The target is a bacterial GIY-YIG domain-containing protein.

Target sequence: MYYLYILKSGEDNRLYIGQTKDVEKRLLRHNLGMVKATRNRRPFELIFCKEYVTRKDAVKIERYLKSLKGGVQFNEVLKRWGVAKW

Starting nanobody, numbered sequentially along the chain: QVQLVESGGGLVQAGGSLRLSCAVSGRTSGIKAMGWFRQAPGKEREFVATIRRSGGSTLYADSVKGRFTISRDTAKNMVFLQMNSLKIEDTALYYCAVSSVQTDRPSTKAALYNYWGQGTQVTVSS

This is the structural model for those sequences.
């Protein structure tokens, strides 16, 4: 199983979107500073997780969400998924 | 800050029953699910049961289905595990856990539960 996950940064209150096979290990890596892109935005809180059968599907939704660049469509997806507004 | 306190563990003979309780306090408004996990000596922590806060849907591990019942008292922020027909293999430290993570279906993964109790010991003897 693969997962789309959304983290909330405690530093800037912005979201980070990713995909992984292991949410627990991935969150730990972010908070340990082992991911360059997020090192300066720690700490992170996991706020959303959605399961996908294939990596291809998880990557596809990840790319889609990132393409929305935090706009109206992105917020509508989060609202439909029950994620609190940021 | 959410605090969880389990109670109701103990020693019981095989075939017997126990009822575990978990009192949840602190900032509870963000809780999406409440559940029970257990850990036997030398084994990894395993999922037992979960109940969603909204709608009250439940999910059980196959090993306990039909014998254990999860329930909750929403007014008192309590969650319960009724354990019937106990077996020796049910011996474990039982943890109450809650999740503030929004998911599309009930989760069995411990990683998605972000607040944990200290655990209560259940020992089943022959």
């Amino acid at each position: 199983m693969y997962y789309l996950y959304i983290l909330k940064s405690g530093e800037d209150n912005r979201l980070y979107i990713g995909q992984t096979k292991d949410v627990e290990k991935r969150l730990l890596r972010h908070n340990l500073g082992m991911v360059k892109a997020t090192r300066n935005r720690r700490p992170f809180e996991l706020i959303f997780c959605k399961e996908y059968v294939t990596r291809k599907d998880a990557v596809k939704i990840e790319r889609y969400l990132k393409s929305l660049k935090g706009g109206v469509q992105f917020n509508e997806v989060l609202k439909r998924w029950g994620v609190a507004k940021w | 800050q959410v605090q969880l306190v389990e109670s109701g563990g103990g020693l019981v003979q095989a075939g017997g029953s126990l009822r575990l309780s978990c009192a949840v306090s602190g900032r509870t408004s963000g809780i999406k699910a409440m559940g029970w996990f257990r850990q036997a000596p030398g084994k990894e922590r395993e999922f037992v049961a979960t109940i969603r806060r909204s709608g009250g849907s439940t999910l059980y591990a196959d090993s306990v289905k039909g014998r254990f019942t999860i329930s909750r008292d929403t007014a008192k922020n309590m969650v319960f595990l009724q354990m019937n027909s106990l077996k020796i293999e049910d011996t474990a430290l039982y943890y109450c856990a809650v999740s503030s993570v929004q998911t599309d279906r009930p989760s069995t993964k411990a990683a998605l539960y972000n607040y944990w109790g200290q655990g209560t010991q259940v020992t089943v003897s022959s």

All structures and binding outcomes here are computational predictions, and none has been measured.

## Design 1: T103P

Binder Thr103, in CDR3, only grazes target Cys49. With proline here, predicted binding is much weaker, and the starting nanobody remains the parent sequence. The model cannot place the mutant reliably. The neighboring binder residue, Gln102, makes backbone hydrogen bonds to the target strand at Ile47 and Cys49, and proline's restricted backbone may disrupt that pairing.

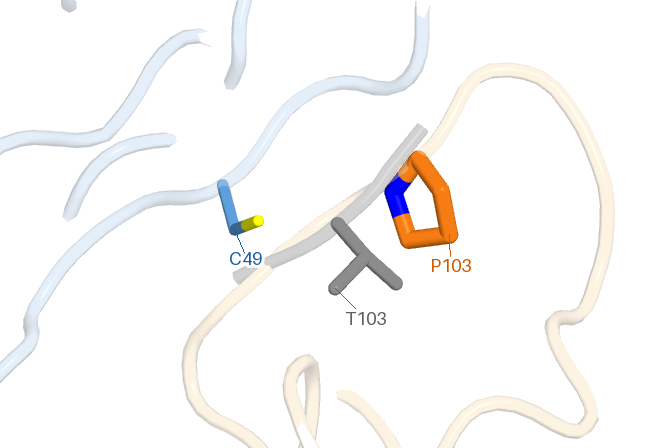
T103P near target Cys49, with the old side chain gray, the new one orange and target residues blue. The close-ups each come from a single predicted structure, whose polar contacts are dashed; the text follows the consensus of the predictions, so the two can differ.

## Design 2: A111F

Ala111, further along CDR3, rests against Glu24 in a target helix. The calculation strongly favors phenylalanine, and this design becomes the parent sequence. The ring keeps Glu24 and also reaches target Val23, although binder Lys109 loosens from target Tyr3. Phenylalanine probably covers nonpolar surface that a methyl group leaves open.

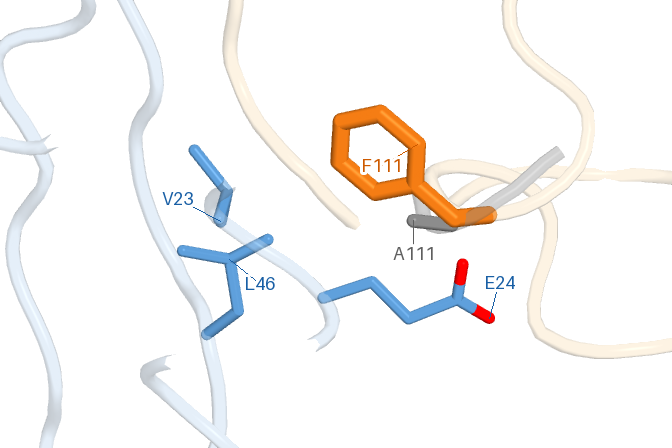
A111F beside target Val23, Glu24 and Leu46.

## Design 3: D104L

Asp104 in CDR3 lies against target Lys50 and forms a salt bridge with it. The leucine mutant is more likely to bind, by the model, so it is carried forward. Leu104 touches target Phe48 and Trp81 as well as Lys50, and binder Gln102 gains a hydrogen bond to the Trp81 backbone. Burial against the aromatic rings seems to more than repay the lost charge pair.

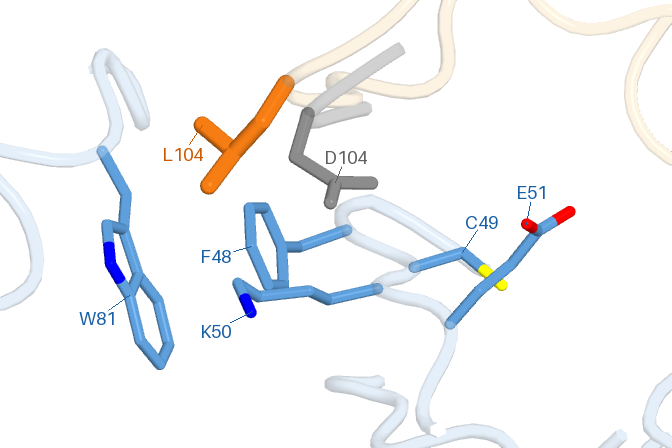
D104L with target Phe48, Cys49, Lys50, Glu51 and Trp81.

## Design 4: F111R

In the parent sequence, binder Phe111 contacts target Val23, Glu24 and Cys49. Arginine is predicted to be very harmful and is dropped. The model finds no dependable binding arrangement. Although Glu24 offers an opposite charge, a flexible, charged side chain is probably a poor substitute for a ring beside valine and cysteine.

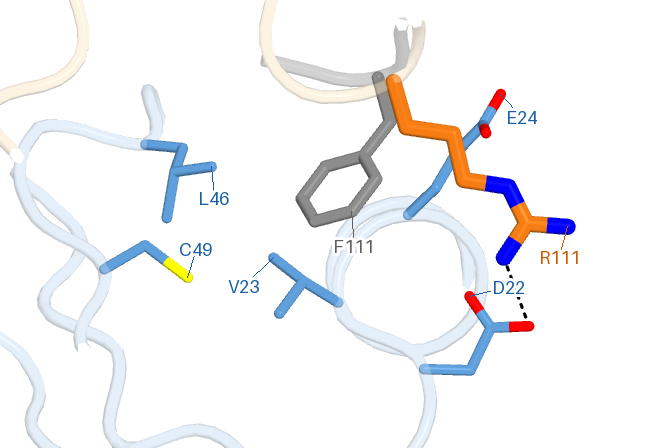
F111R among target Asp22, Val23, Glu24, Leu46 and Cys49.

## Design 5: G55S

Gly55 sits in CDR2 and has no consistent contact with the target. Serine is predicted to be harmless but brings no gain, so the parent sequence stays. Ser55 makes no lasting contact either, as expected for a position away from the interface.

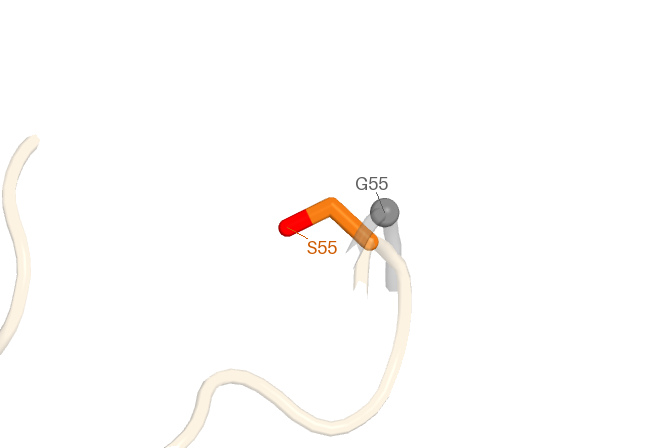
G55S, with no target residue close enough to be drawn.

## Design 6: S100D

Ser100 in CDR3 brushes target Glu45 and Ile47. Predicted binding is weaker with aspartate, and the mutation is not kept. Asp100 only skims target Leu46. Its negative charge may be unwelcome near Glu45, with no new interaction to compensate.

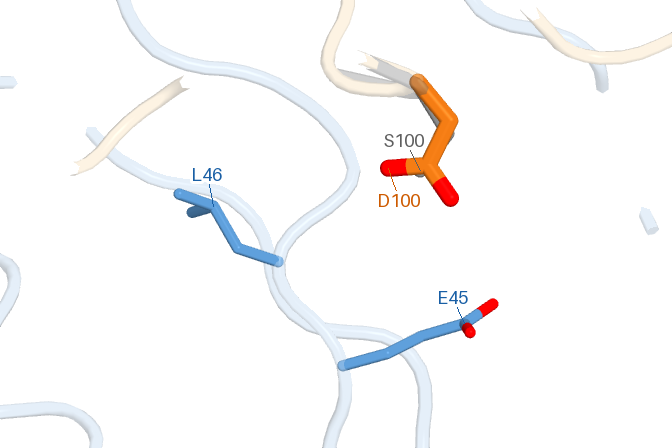
S100D near target Glu45 and Leu46.

## Design 7: S100G, T103S, L112I

All three positions are in CDR3. Ser100 lightly touches target Glu45 and Ile47, Thr103 grazes Cys49, and Leu112 sits firmly against Cys49. The combination is strongly disfavored by the calculation and is discarded.

Gly100 and Ser103 remain marginal, while Ile112 leaves Cys49 and just reaches Leu46. Binder Phe111 also loses Cys49, and Leu104 loses Phe48 and Trp81, though Gln102 gains a hydrogen bond to the Gly82 backbone. The loop seems to settle less snugly, but no single mutation can be blamed.

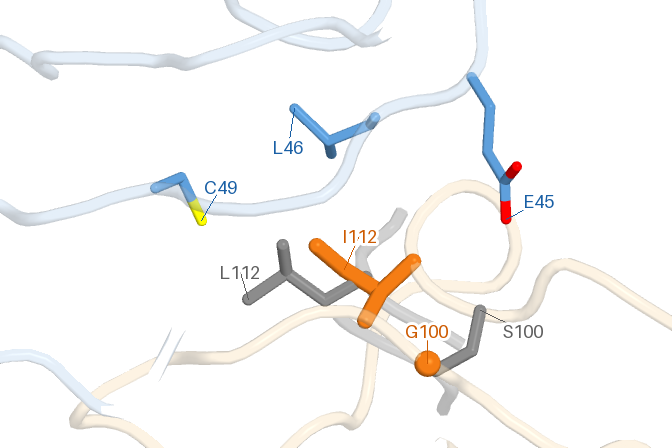
L112I and S100G with target Glu45, Leu46 and Cys49.

## Design 8: S100M, V101A, Q102K

Beside the lightly engaged Ser100, binder Val101 contacts target Leu46 and Phe48. Gln102 pairs with the strand backbone, lies against Phe48, Gly82 and Val83, and hydrogen bonds to the Trp81 backbone. This design is far less likely to bind, by the model, and the parent sequence stands.

Met100 meets Glu45, Ala101 trades Phe48 for Ile47, and Lys102 keeps the strand pairing but lacks the Trp81 hydrogen bond. Binder Arg27 gains a salt bridge to Glu45 and Asn114 a hydrogen bond to the Leu46 backbone, while Leu104 loses Phe48 and Trp81. The new polar contacts apparently cannot offset poorer coverage of Phe48.

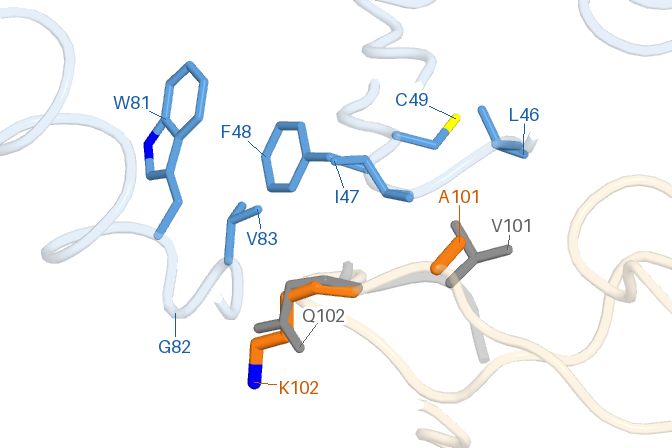
Q102K and V101A with target Leu46, Ile47, Phe48, Cys49, Trp81, Gly82 and Val83.

## Design 9: V101I, L104F, F111Y

Binder Val101 touches target Leu46 and Phe48, Leu104 touches Phe48, Lys50 and Trp81, and Phe111 touches Val23, Glu24 and Cys49. Enlarging all three makes predicted binding much weaker, so none is retained.

Phe104 keeps leucine's partners, but Ile101 shifts from Phe48 to Ile47 and Tyr111 from Cys49 to Leu46. Binder Leu112 loses Cys49 too. There are gains elsewhere, including a hydrogen bond from binder Lys32 to the Gly82 backbone, yet the added bulk may push CDR3 out of position. The individual effects cannot be separated.

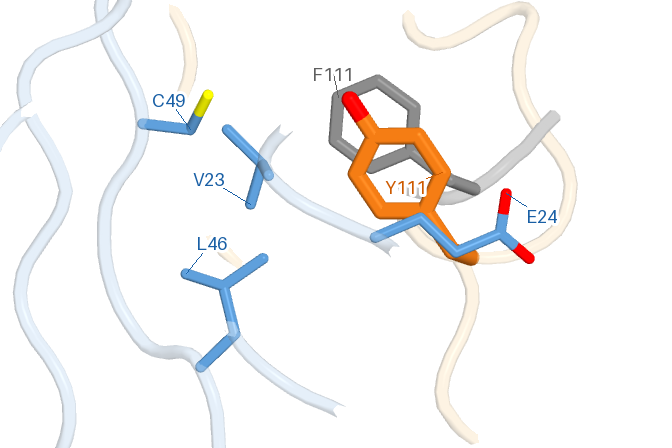
F111Y beside target Val23, Glu24, Leu46 and Cys49.

## Design 10: L104I

Binder Leu104 lies against target Phe48, Lys50 and Trp81. Isoleucine leaves predicted binding essentially unchanged, and the parent sequence keeps leucine. Ile104 touches the same residues, suggesting that this spot is not particular about where an aliphatic side chain branches.

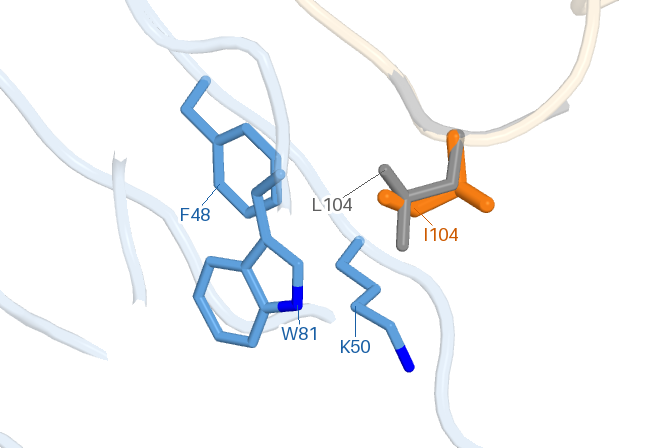
L104I with target Phe48, Lys50 and Trp81.

## Design 11: L104I, K109I, F111Y

Binder Leu104 and Phe111 have the contacts just described, and Lys109 in CDR3 only brushes target Tyr3 and Glu51. Together, these mutations are predicted to be very harmful and are set aside.

Ile104 keeps its partners, Ile109 settles against Tyr3, and Tyr111 exchanges Cys49 for target Leu27. Since L104I is neutral alone, suspicion falls on the other two. Tyrosine's hydroxyl may displace the ring, or removing a positive charge near Glu51 may be costly.

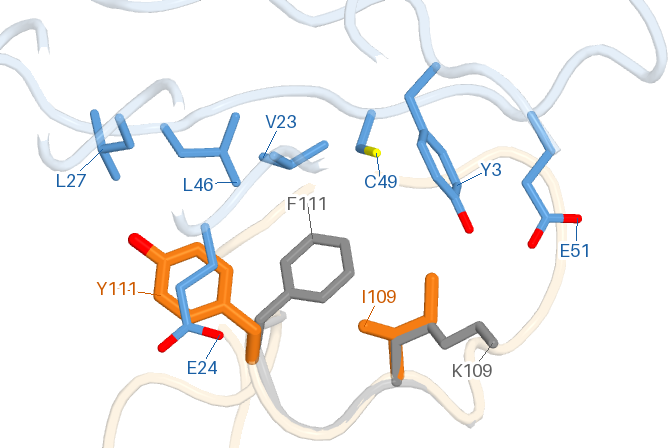
F111Y and K109I with target Tyr3, Val23, Glu24, Leu27, Leu46, Cys49 and Glu51.

## Design 12: Q102M

Binder Gln102 pairs with the backbone of target Ile47 and Cys49, contacts Phe48, Gly82 and Val83, and hydrogen bonds to the Trp81 backbone. Methionine is disfavored by the calculation, so glutamine stays.

Met102 preserves the strand pairing and still touches Phe48 and Gly82. However, the Val83 contact and Trp81 hydrogen bond disappear, and binder Phe111 loses Cys49. Glutamine's polar amide probably suits the target backbone here better than a nonpolar side chain of similar length.

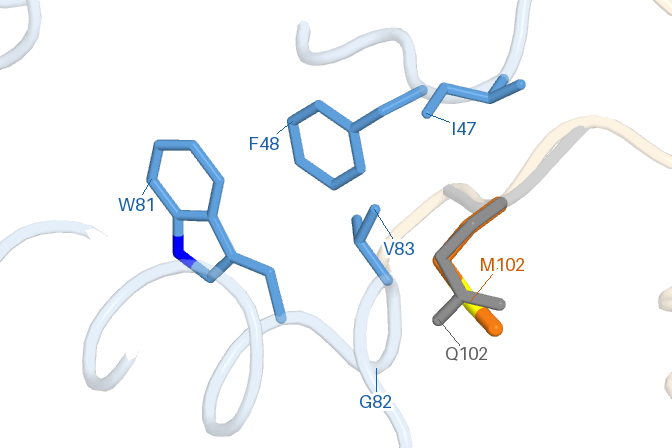
Q102M with target Ile47, Phe48, Trp81, Gly82 and Val83.

## Design 13: Q102Y

This mutation replaces the same glutamine, which sits between target Phe48 and the stretch from Trp81 to Val83. Predicted binding is far weaker, and the parent sequence is unchanged. No trustworthy complex emerges, so there are no new contacts to read. A rigid ring may be too large to fit while the backbones stay paired.

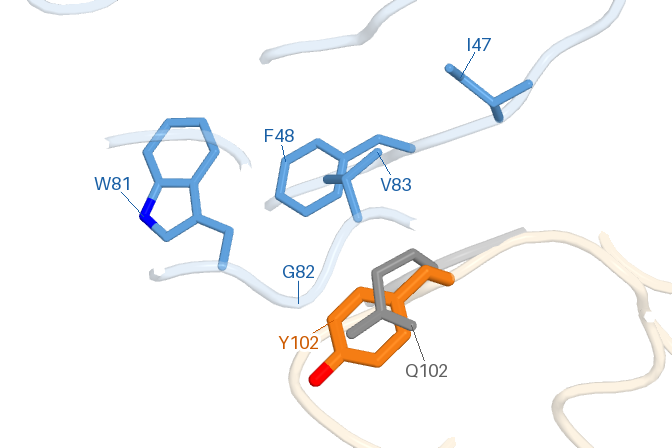
Q102Y near target Ile47, Phe48, Trp81, Gly82 and Val83.

## Design 14: Q102M, R105K, K109A

Here the well-connected Gln102 changes along with two basic CDR3 residues. Arg105, which forms a salt bridge with target Glu51 in the starting nanobody, now just grazes it, and Lys109 skims Tyr3 and Glu51. By the model, this design is much less likely to bind, and it goes no further.

Met102 behaves as it does alone, and neither Lys105 nor Ala109 stays in touch with the target. The drop is larger than for Q102M by itself, hinting that even loosely held positive charges near Glu51 contribute.

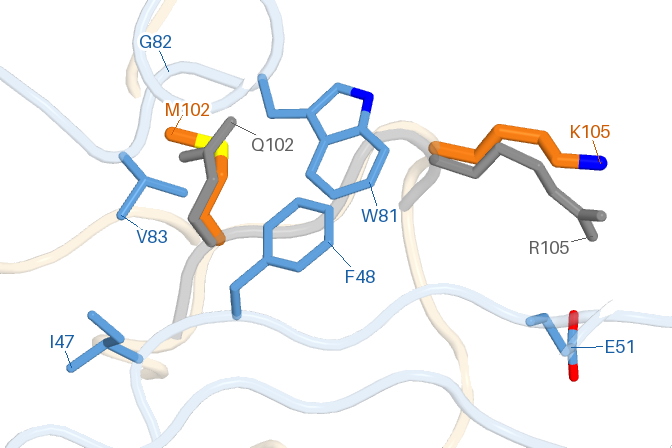
Q102M and R105K with target Ile47, Phe48, Glu51, Trp81, Gly82 and Val83.

## Design 15: F111A

This reversion removes the binder ring that contacts target Val23, Glu24 and Cys49. The calculation strongly disfavors it, and Phe111 is kept. Ala111 reaches only Glu24, and binder Leu104 slips off Phe48. The ring may therefore steady other parts of the loop as well as covering its own patch.

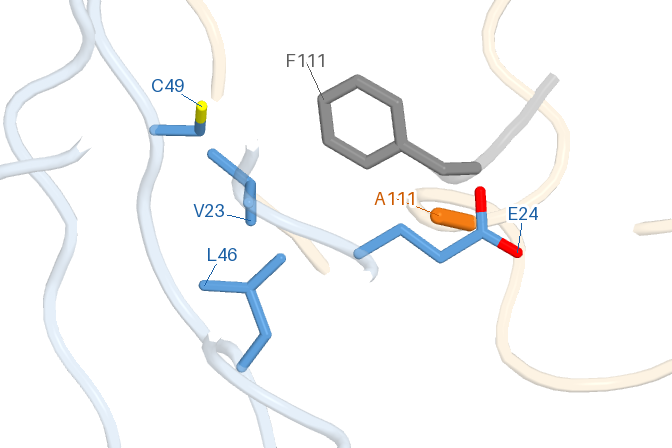
F111A beside target Val23, Glu24, Leu46 and Cys49.

## Design 16: L112F

Binder Leu112 rests against target Cys49. Phenylalanine is predicted to be very harmful, so the parent sequence holds.

Phe112 keeps Cys49, and both it and Phe111 reach Leu46. Meanwhile, Leu104 loses Phe48 and Trp81, and the Gln102 hydrogen bond moves from the Trp81 backbone to that of Gly82. The larger side chain seems to gain local contact by shifting the rest of CDR3.

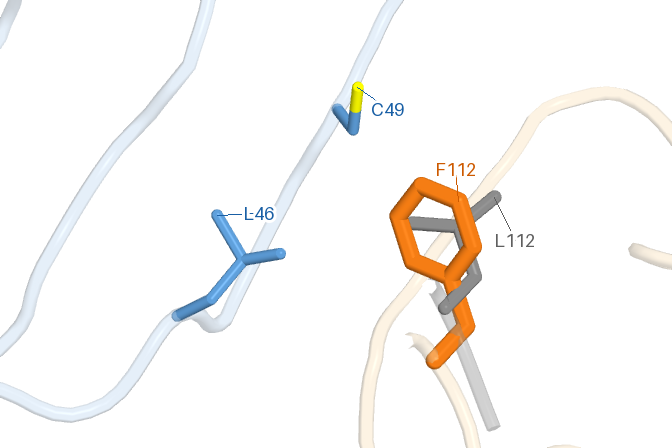
L112F with target Leu46 and Cys49.

## Design 17: L104D, T108P, K109R

Binder Leu104 contacts target Phe48, Lys50 and Trp81. Thr108, also in CDR3, has no consistent target contact, and Lys109 lightly touches Tyr3 and Glu51. Predicted binding is stronger, and this design becomes the parent sequence.

Arg109 hydrogen bonds to Tyr3 and lies against Glu51, forming a salt bridge. Asp104 restores the Lys50 salt bridge but gives up Phe48 and Trp81, and Gln102 loses its Trp81 hydrogen bond. Pro108 stays off the target and may stiffen the loop. Since leucine is favored over aspartate in Design 3, Arg109 or Pro108 plausibly supplies the gain, but neither is tested alone.

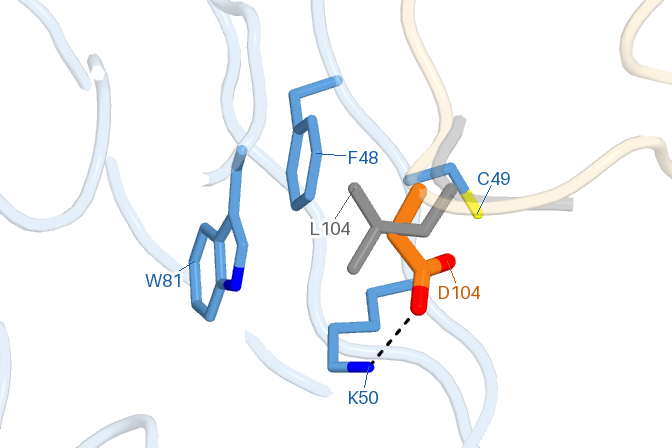
L104D with target Phe48, Cys49, Lys50 and Trp81.

## Design 18: F111L

Binder Phe111 now contacts target Tyr3 as well as Val23, Glu24 and Cys49. With leucine, the design is far less likely to bind, by the model, and the mutation is rejected.

Leu111 keeps only Val23 and Glu24. Binder Arg109 loses its Glu51 salt bridge, and Leu112 loses Cys49. Hydrophobicity alone seems insufficient, and the broad, flat ring is probably needed to span the helix and strands.

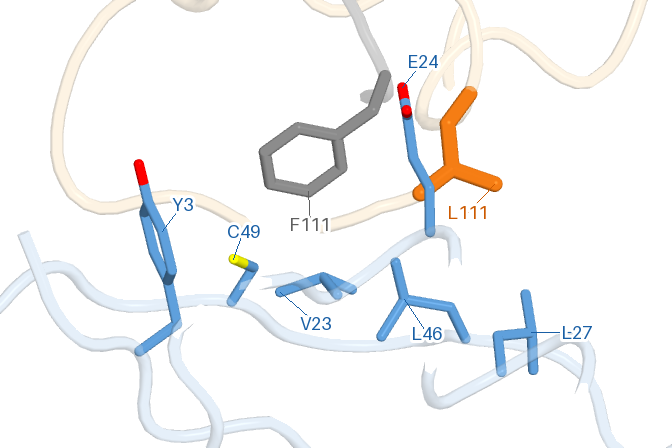
F111L among target Tyr3, Val23, Glu24, Leu27, Leu46 and Cys49.

## What the predictions favor

Design 17 is the best overall, with a confidently modelled interface and much stronger predicted binding than the starting nanobody. Its net mutations are T108P, K109R and A111F.

Final sequence: QVQLVESGGGLVQAGGSLRLSCAVSGRTSGIKAMGWFRQAPGKEREFVATIRRSGGSTLYADSVKGRFTISRDTAKNMVFLQMNSLKIEDTALYYCAVSSVQTDRPSPRAFLYNYWGQGTQVTVSS

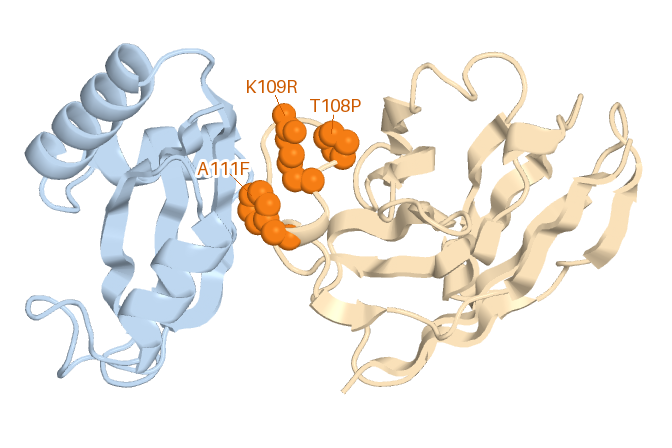
The final complex, with the target pale blue, the binder pale orange and side chains that differ from the start as orange spheres.

The predictions favor a CDR3 that pairs with the target strand at Ile47 and Cys49. Binder Gln102 supplies that backbone pairing while its slim, polar side chain fits against Phe48, Gly82 and Val83. Val101 covers Leu46 and Phe48, and Thr103 and Leu112 meet Cys49. The clearest preference is for phenylalanine at binder position 111, spanning target Tyr3, Val23, Glu24 and Cys49.

Position 104 is more flexible, taking leucine or isoleucine against target Phe48 and Trp81, or aspartate against Lys50. Arginine at 109 complements Tyr3 and Glu51, though its support comes only in combination with Asp104 and Pro108.

By the model, the things to avoid are aspartate at binder position 100, methionine or tyrosine at 102, proline at 103, phenylalanine at 112, and alanine, leucine or arginine at 111. Tyrosine at 111 is also suspect, as are added contacts that pull the loop away from target Phe48 or Cys49.